# Side-chain swaps in an antibody Fv against a muconolactone isomerase domain-containing protein

The target is a muconolactone isomerase domain-containing protein from Nitrososphaeria.

Target sequence (residues cited without a prefix): MLYLITGEWIEDPTVSLQEYATLWDQMVRPSLETLSNTADEKKTGGVFAGQRAGVLILDVSSHEEVGRFLGSLPFFGRIKWNVTPLQSYRSAIERDSKALGGKG

Starting Fv (heavy chain H: and light chain L:, each numbered sequentially): VH: QVQLQQSGPEVVKPGASVKMSCKASGYTFTSYIMHWVRQKPGQGLDWIGYIYPLLGYADYDEKFKGKATLTSDTSTSTAYMELSSLRSEDTAVYYCARPGPGSGGWFTFDYWGQGTLVTVSS VL: DIVMTQSPDSLAVSLGERVTMNCKSSQSVYFSLLKKNYLAWYQQKPGQSPKLLIYWASTRASGVPDRFSGSGSGTDFTLTISSVQAEDVAVYYCQQSYNGATFGGGTKLEIK

In silico complex, binder last:
Amino acid sequence: MLYLITGEWIEDPTVSLQEYATLWDQMVRPSLETLSNTADEKKTGGVFAGQRAGVLILDVSSHEEVGRFLGSLPFFGRIKWNVTPLQSYRSAIERDSKALGGKG
Amino acid sequence: QVQLQQSGPEVVKPGASVKMSCKASGYTFTSYIMHWVRQKPGQGLDWIGYIYPLLGYADYDEKFKGKATLTSDTSTSTAYMELSSLRSEDTAVYYCARPGPGSGGWFTFDYWGQGTLVTVSS
Amino acid sequence: DIVMTQSPDSLAVSLGERVTMNCKSSQSVYFSLLKKNYLAWYQQKPGQSPKLLIYWASTRASGVPDRFSGSGSGTDFTLTISSVQAEDVAVYYCQQSYNGATFGGGTKLEIK
């Protein structure tokens, strides 16, 4: 099953530049390395250019596996996630054709 | 440098409630969830739930829903757990614990408080 | 609903001996997408809080001595102490993080 995942870094104005440098080394870089290993070769995701946000299409067997993948990322709790299941274009054509034609 | 300092021991009567604290230092409090874990005398460890201080979101193991309430105060970097309707079987040490960066994910507990002993006397 | 079962319940060994203890999960904790086993080991010395030793079945946590090692995959896991020292007197817990958090019943290590 395919899932569209978007994520945006949650800004916390109480975090200093020094604290962010620590979070980069401990959370952000290791998380981006995992995402790179998962998505870059397949071209199934990336960081929005110039932003602290990104997108991933993940092919897993259930929404529990999406949660397990994201929850294994060091920065999981610092990202605002949005997860949307995808339907194939062929399936959407077939369903809507039947509904509109009644016998299709 | 990461420290989780828990409030002192509590002795309470059955039916009472207790609220304990876990004060965090040495890290950005809002960057991590805080777990709570129970250890009954001479027994193992039970996960209770977590609080996410940045969003104020909490979630619980099913057997602690209605028993435990998790809150936090980001201005003092303190997590709280309230246990209600206490019974003798609730006598235990209660730990707060935080995940480590890259240490097996958000449900692997790398830093622990010293524990708060709650004794429910009959 | 993943149940963690540890064996033996207790061990008594001499200083310098090699020790193994086992942990079994009621279902697999291996995630094939990340190729990781969601299993951790903790040490709890008398009167102290638990301490993380091993995560992802075989990765030592920071500051943990090399004599501690973890192995196994899927449902069967082992913690090994290659040469037991006096400070290793503790209860050892395994824990799955595949679905929530569930701990084993513990293995108590004592020195003869």
């Amino acid at each position: 099953m395919l899932y569209l995942i978007t994520g945006e870094w949650i800004e916390d104005p109480t975090v200093s530049l020094q604290e962010y440098a620590t979070l980069w080394d401990q959370m952000v870089r290791p998380s981006l390395e995992t995402l790179s290993n998962t998505a870059d070769e397949k071209k199934t995701g990336g960081v929005f250019a110039g932003q602290r946000a990104g997108v991933l299409i993940l092919d897993v067997s259930s929404h529990e596996e999406v949660g397990r993948f994201l929850g294994s990322l060091p920065f999981f709790g610092r990202i605002k996630w949005n997860v949307t299941p995808l339907q194939s274009y062929r399936s959407a054509i077939e369903r809507d054709s039947k509904a509109l034609g009644g016998k299709g | 440098q990461v420290q989780l300092q828990q409030s002192g021991p509590e002795v309470v009567k059955p039916g009472a409630s207790v609220k304990m604290s876990c004060k965090a230092s040495g890290y950005t409090f809002t960057s991590y969830i805080m777990h709570w874990v129970r250890q009954k005398p001479g027994q193992g460890l039970d996960w209770i739930g977590y609080i996410y201080p940045l969003l104020g979101y909490a979630d619980y193991d099913e057997k602690f829903k209605g028993k435990a309430t998790l809150t936090s105060d980001t201005s003092t970097s303190t997590a709280y757990m309230e246990l209600s309707s206490l019974r003798s079987e609730d006598t235990a040490v209660y730990y707060c614990a935080r995940p480590g960066p890259g240490s097996g994910g958000w449900f692997t507990f790398d830093y622990w408080g010293q524990g708060t002993l709650v004794t429910v006397s009959s | 609903d993943i149940v963690m079962t540890q064996s033996p319940d207790s061990l008594a060994v001499s200083l310098g001996e090699r020790v193994t203890m086992n942990c079994k999960s009621s279902q697999s904790v291996y995630f094939s997408l990340l190729k990781k086993n969601y299993l951790a080991w903790y040490q709890q010395k008398p009167g102290q809080s638990p301490k993380l030793l091993i995560y992802w079945a075989s990765t030592r946590a920071s500051g943990v001595p090399d004599r501690f090692s973890g192995s196994g995959s899927g449902t069967d896991f082992t913690l090994t102490i290659s040469s037991v020292q006096a400070e290793d007197v503790a209860v050892y817990y395994c824990q799955q993080s595949y679905n929530g958090a569930t701990f084993g019943g513990g293995t108590k290590l004592e020195i003869k």

All structures and binding effects described here are computed, not measured in a laboratory.

(1) The first design swaps S to D at position H:31, L to I at L:34 and Y to E at L:38. Originally, H:S31 hydrogen-bonds to R78, L:L34 rests against F69, and L:Y38 contacts R68 and S72, hydrogen-bonding to the latter. Predicted binding is greatly reduced, so the starting Fv remains the working design. The complex cannot be modelled reliably, although both new acids might seem to suit the nearby arginines.

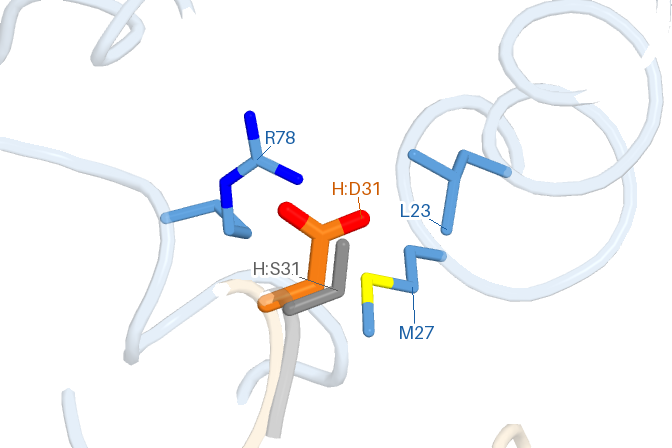
S to D at H:31, overlaid on the earlier pose, with the old side chain gray, the new one orange, and target residues L23, M27 and R78 blue. Only one of the repeated predictions is pictured each time, with dashes for its possible hydrogen bonds; some don't hold up in repeat predictions, and the text doesn't count them.

(2) The swaps are L to V at position L:34, Y to R at L:38 and Y to F at L:98. The old residues cover F69, S72 and R68, with the L:Y98 backbone bonding to R68. Predicted affinity decreases sharply. No dependable binding arrangement emerges; repulsion between L:R38 and R68 is one possible cause.

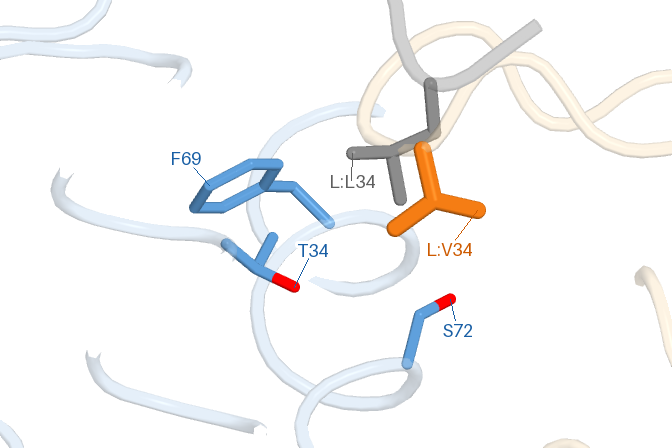
L to V at L:34, overlaid on the earlier pose near T34, F69 and S72.

(3) This design combines T to E at position H:28, Y to H at H:52 and F to H at L:31. H:T28 hydrogen-bonds to E19 and H:Y52 to the G77 backbone, while L:F31 lies against E65, R68 and F69. It is predicted to bind far worse. Its placement is uncertain, but a glutamate facing E19 would plausibly be repelled.

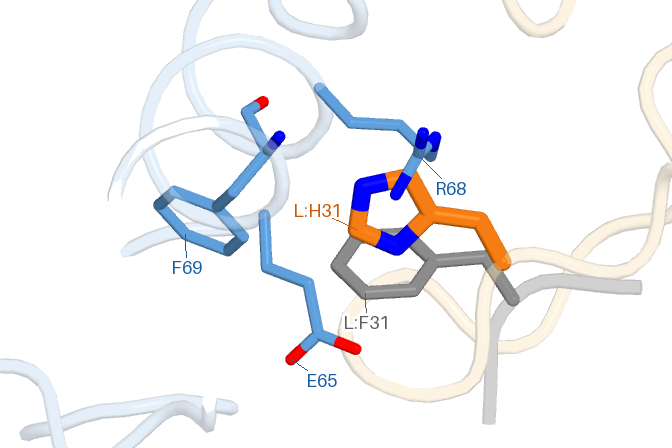
F to H at L:31, overlaid on the earlier pose beside E65, R68 and F69.

(4) Next come T to L at position H:30, W to Y at H:106 and Y to D at L:38. H:T30 bonds to D12, H:W106 bonds to the L73 backbone and covers F76 and G77, and L:Y38 spans R68 and S72. The predicted effect is strongly negative. New contacts cannot be assigned, though leucine lacks the hydroxyl that probably serves D12.

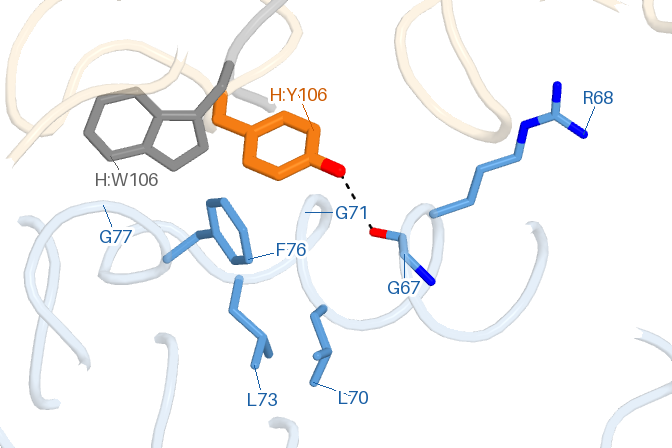
W to Y at H:106, with G71, L73, F76 and G77.

(5) The design swaps Y to V at position H:32, P to G at H:101 and Y to F at L:98. H:Y32 bonds to Q26 and touches M27, H:P101 rests on Q26, and L:Y98 engages R68. Predicted binding is much reduced. The model finds no trustworthy fit; smaller side chains may uncover Q26, and glycine may loosen CDR-H3.

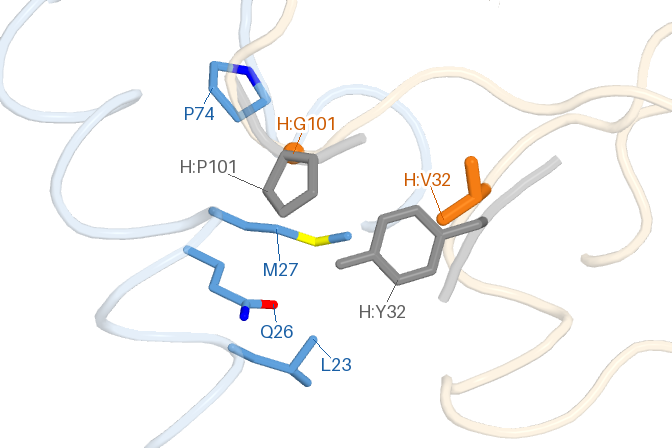
Y to V at H:32 and P to G at H:101, near Q26 and M27.

(6) T to P at position H:30, Y to N at H:32 and Y to R at L:38 replace the hydrogen-bond partners of D12, Q26 and S72, respectively. Predicted affinity decreases steeply. The geometry is unresolved, so disruption of those bonds is only a plausible explanation.

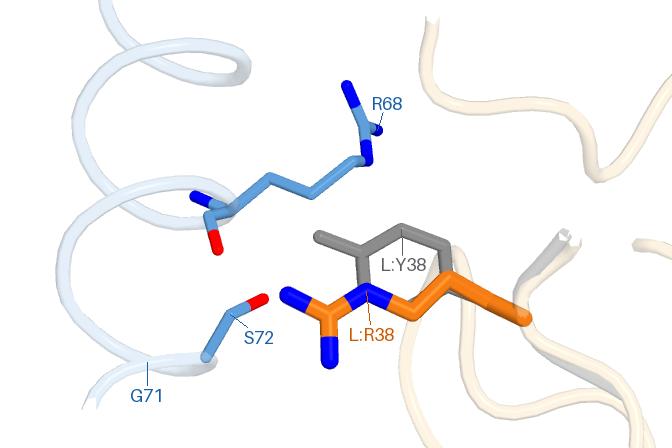
Y to R at L:38, overlaid on the earlier pose beside R68, G71 and S72.

(7) Here the swaps are Y to L at position H:32 and Y to D at both H:52 and L:38. These tyrosines meet Q26 and M27, G77, and R68 and S72, respectively. The design is predicted to bind much worse, and the starting Fv is still the working design. No reliable complex is obtained, perhaps because so much aromatic surface disappears at once.

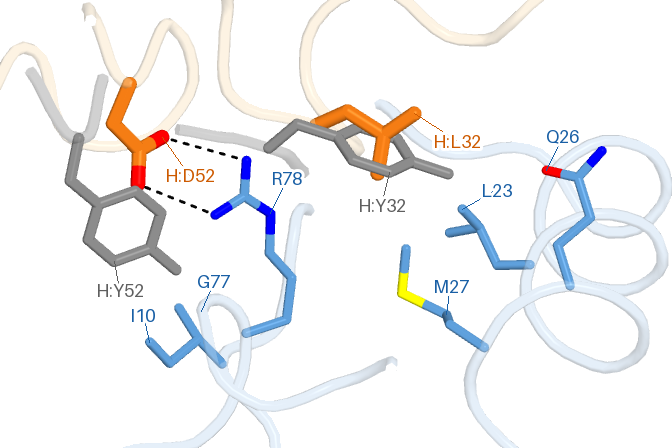
Y to L at H:32 and Y to D at H:52, with Q26, M27, G77 and R78.

(8) The swaps are T to I at position H:28, L to I at H:54 and W to I at H:106. Beforehand, H:T28 bonds to E19, H:L54 touches I10, and H:W106 engages L73, F76 and G77. Predicted binding is improved, and this becomes the working design. H:I28 lies against V15, E19 and L23, H:I54 retains I10, and H:I106 contacts G71 and F76, with a backbone-to-backbone hydrogen bond to G71. Nearby, H:I33 reaches F76, and H:Y52 shifts its bonding from G77 to the F76 and I79 backbone. A better nonpolar fit probably contributes, but no single swap can take the credit.

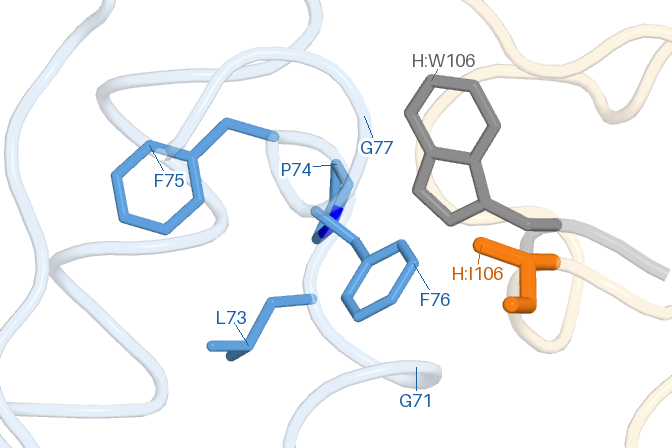
W to I at H:106, with G71, L73, F76 and G77.

(9) This design swaps I to T at position H:106, L to I at L:34 and Y to T at L:98. The outgoing residues contact G71 and F76, F69, and R68, respectively. The predicted effect is strongly negative. Without a credible structure, one can only suspect that threonine offers too little surface to F76 or R68.

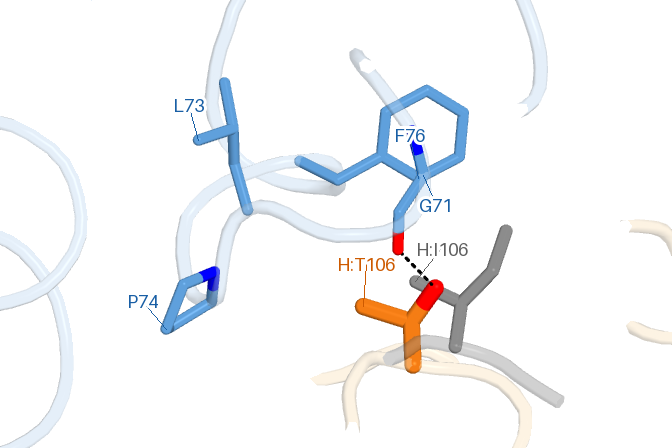
I to T at H:106, near G71, L73, P74 and F76.

(10) S to N at position H:31, Y to Q at H:32 and Y to D at H:52 are tested together. The old residues bond to R78, Q26 and the backbone of F76 and I79, respectively. Predicted affinity decreases. H:N31 still bonds to R78, but H:Q32 only grazes M27 and P74, and H:D52 has no lasting contact. H:I28 also leaves E19 and L23, and H:T30 loses D12, suggesting a general loosening of the heavy chain's hold.

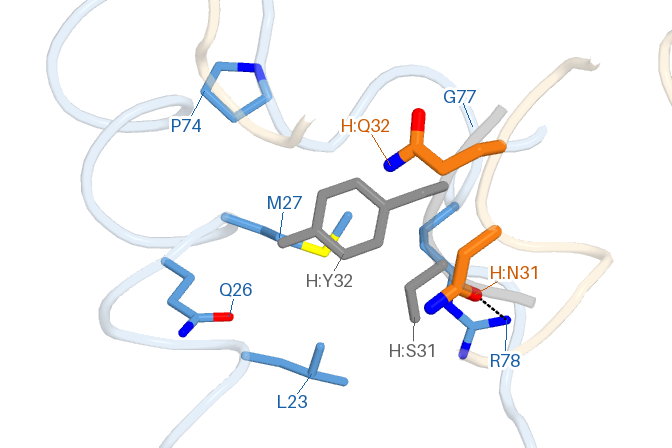
S to N at H:31 and Y to Q at H:32, with Q26, M27, P74 and R78.

(11) The swaps are Y to N at position H:52, S to A at H:103 and G to N at H:105. H:Y52 covers G77 and bonds to the F76 and I79 backbone, H:S103 has no consistent partner, and H:G105 skims G71 and S72. Predicted affinity increases, and all three swaps enter the working design. H:N52 bonds to the G77 backbone, H:N105 rests against S72, and H:I54 gains R78, although H:I33 loses F76. Because H:A103 stays unengaged, the asparagines are the likelier contributors, though neither is tested alone.

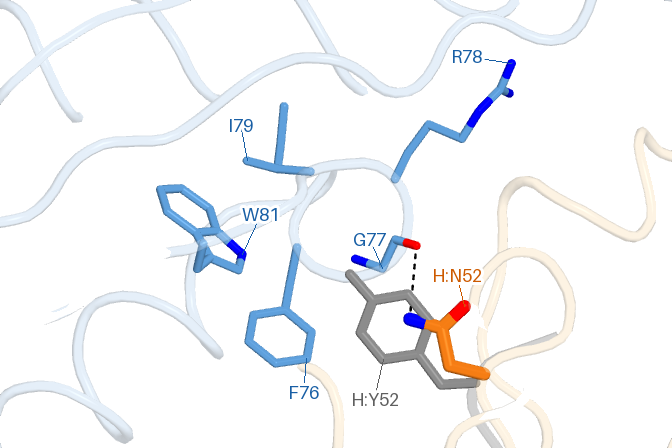
Y to N at H:52, with F76, G77, R78 and I79.

(12) This design makes I to H at position H:33, N to T at H:52 and F to Q at L:31. H:I33 brushes G77, H:N52 bonds to its backbone, and L:F31 covers E65, R68 and F69. Predicted binding is greatly reduced. H:H33 picks up F76, but H:T52 loses the bond and L:Q31 hardly reaches its neighbours. Removing the ring from that target helix is a likely cost.

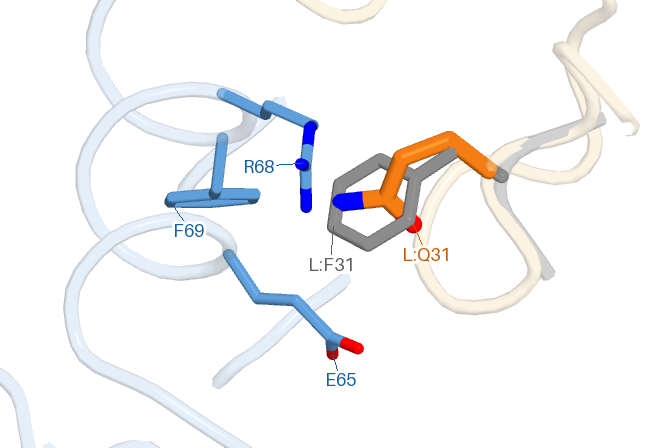
F to Q at L:31, beside E65, R68 and F69.

(13) S to T at position H:31, Y to M at H:32 and N to S at H:52 replace residues that bond to R78, Q26 and G77; the first two also touch M27. Predicted binding is essentially unchanged, and the swaps are not kept. Those bonds vanish, but H:T31 contacts L23 and M27, H:P101 gains M27, and H:T30 switches from D12 to R78. The new contacts may compensate, implying that these hydrogen bonds are replaceable.

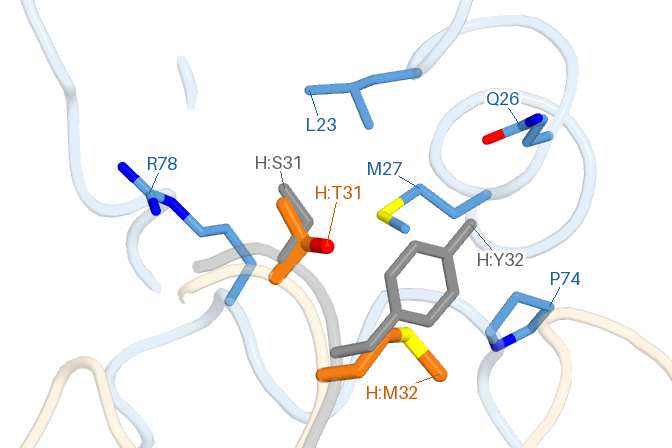
S to T at H:31 and Y to M at H:32, near L23, Q26, M27 and R78.

(14) The swaps are Y to V at position H:32, N to D at H:105 and Y to I at L:38. H:Y32 meets Q26 and M27, H:N105 touches S72, and L:Y38 lies on R68 while bonding to S72. The design is predicted to bind far worse. H:V32 keeps only M27, H:D105 and L:I38 make marginal contact, and H:S31 loses its R78 bond. Since design 13 tolerates losing the Q26 bond, the weakened hold on R68 and S72 is the stronger suspect.

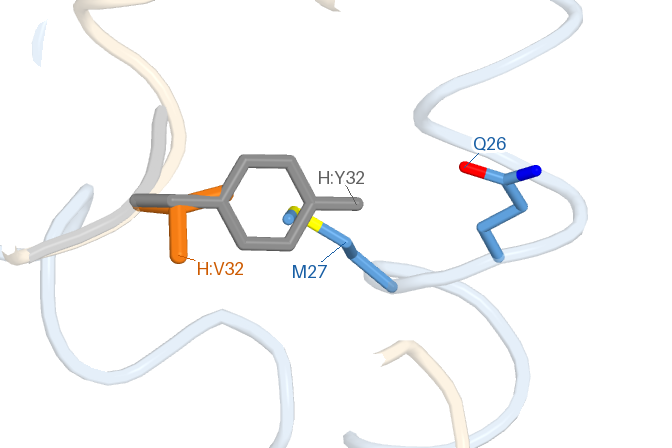
Y to V at H:32, beside Q26 and M27.

(15) Next are I to V at position H:54, W to Q at L:56 and Y to E at L:98. H:I54 contacts I10 and R78, L:W56 skims S72, and L:Y98 lies against R68 and bonds to it through its own backbone. Predicted affinity decreases sharply. L:E98 forms a salt bridge with R68, yet the backbone bond goes, L:Y38 loses R68 and S72, and H:V54 keeps only I10. The charge pair apparently cannot repay these losses.

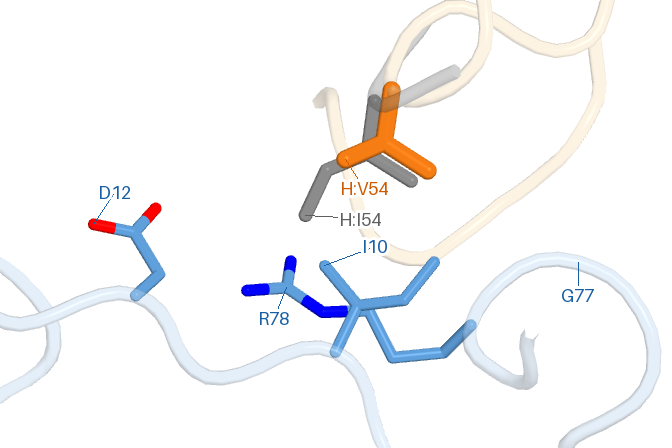
I to V at H:54, with I10, D12, G77 and R78.

(16) The design swaps I to R at position H:106, F to Y at L:31 and L to I at L:34. H:I106 engages G71 and F76, L:F31 covers E65, R68 and F69, and L:L34 touches F69. The predicted effect is strongly negative. The new residues keep these contacts, L:Y31 adds bonds to E65 and the F69 backbone, and L:I34 adds S72. Packing is lost between H:N105 and S72, L:L33 and L58, and L:Y38 and R68, but the contacts do not fully explain so large a drop.

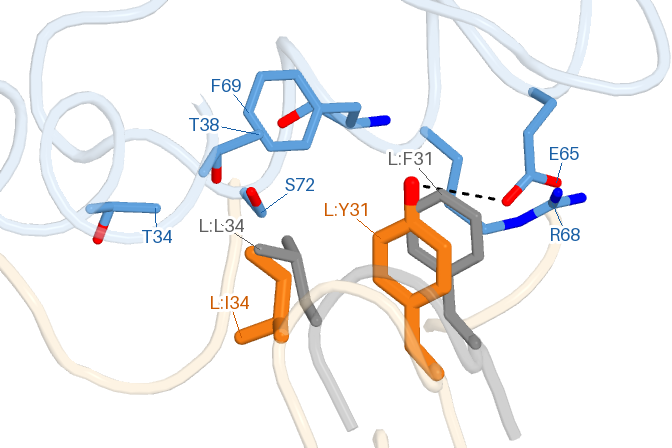
F to Y at L:31 and L to I at L:34, with E65, R68, F69 and S72.

(17) L to F at position H:55, P to T at H:101 and L to P at L:33 are combined. H:L55 touches I10, H:P101 touches Q26, and L:L33 sits against L58 and F69. Predicted binding is reduced, and the working design stands. H:F55 extends to I79 and K80 and H:T101 to M27, but L:P33 merely brushes V60, and H:Y32 loses its Q26 bond. The lost light-chain packing may outweigh the gains.

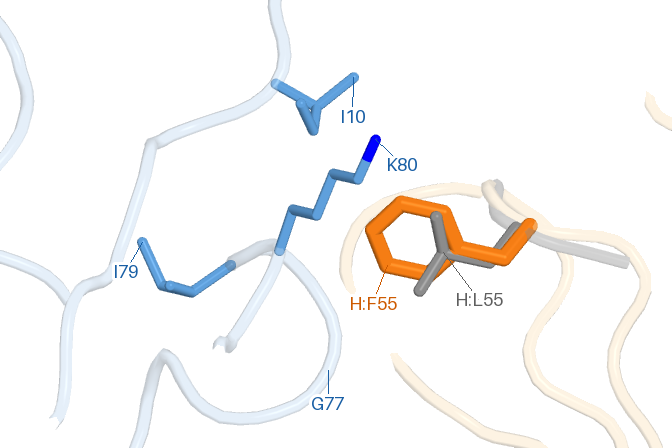
L to F at H:55, near I10, G77, I79 and K80.

The best overall is design 11, which is predicted to bind far better than the starting Fv. It carries H:I28, H:I54 and H:I106 from design 8, together with H:N52, H:A103 and H:N105.

Final sequence: VH: QVQLQQSGPEVVKPGASVKMSCKASGYIFTSYIMHWVRQKPGQGLDWIGYINPILGYADYDEKFKGKATLTSDTSTSTAYMELSSLRSEDTAVYYCARPGPGAGNIFTFDYWGQGTLVTVSS VL: DIVMTQSPDSLAVSLGERVTMNCKSSQSVYFSLLKKNYLAWYQQKPGQSPKLLIYWASTRASGVPDRFSGSGSGTDFTLTISSVQAEDVAVYYCQQSYNGATFGGGTKLEIK

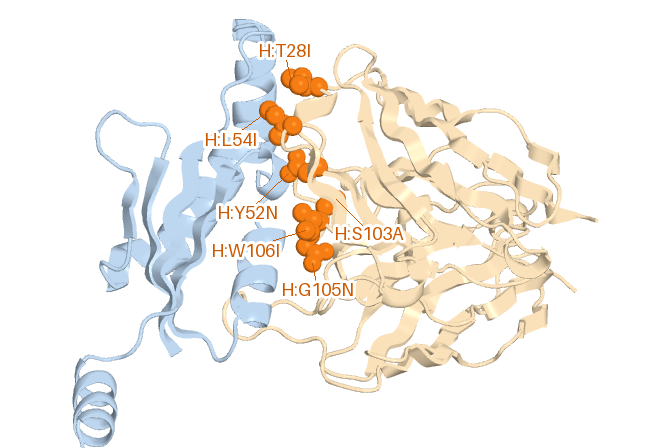
The whole final complex, with the target pale blue, the binder pale orange and side chains that differ from the start as orange spheres.

The predictions favor a light chain that covers the target helix from E65 to S72 with aromatic and aliphatic side chains: phenylalanine at L:31, leucines at L:33 and L:34 around F69, and tyrosines at L:38 and L:98 against R68. Every design altering these residues is predicted to bind worse, although swaps always come in groups, so individual roles remain inferences.

On the heavy chain, the predictions favor isoleucines at H:28, H:54 and H:106, facing V15 and L23, I10, and G71 and F76, respectively. Asparagines at H:52 and H:105 suit the G77 backbone and S72, while H:T30 and H:P101 are best retained. H:31, H:32 and H:52 allow some latitude, accepting threonine, methionine and serine together. The predictions argue against trading the light-chain tyrosines for charged residues, even acids that seem to complement R68, against aspartate at H:52, and against gaining hydrogen bonds or salt bridges at the expense of existing packing.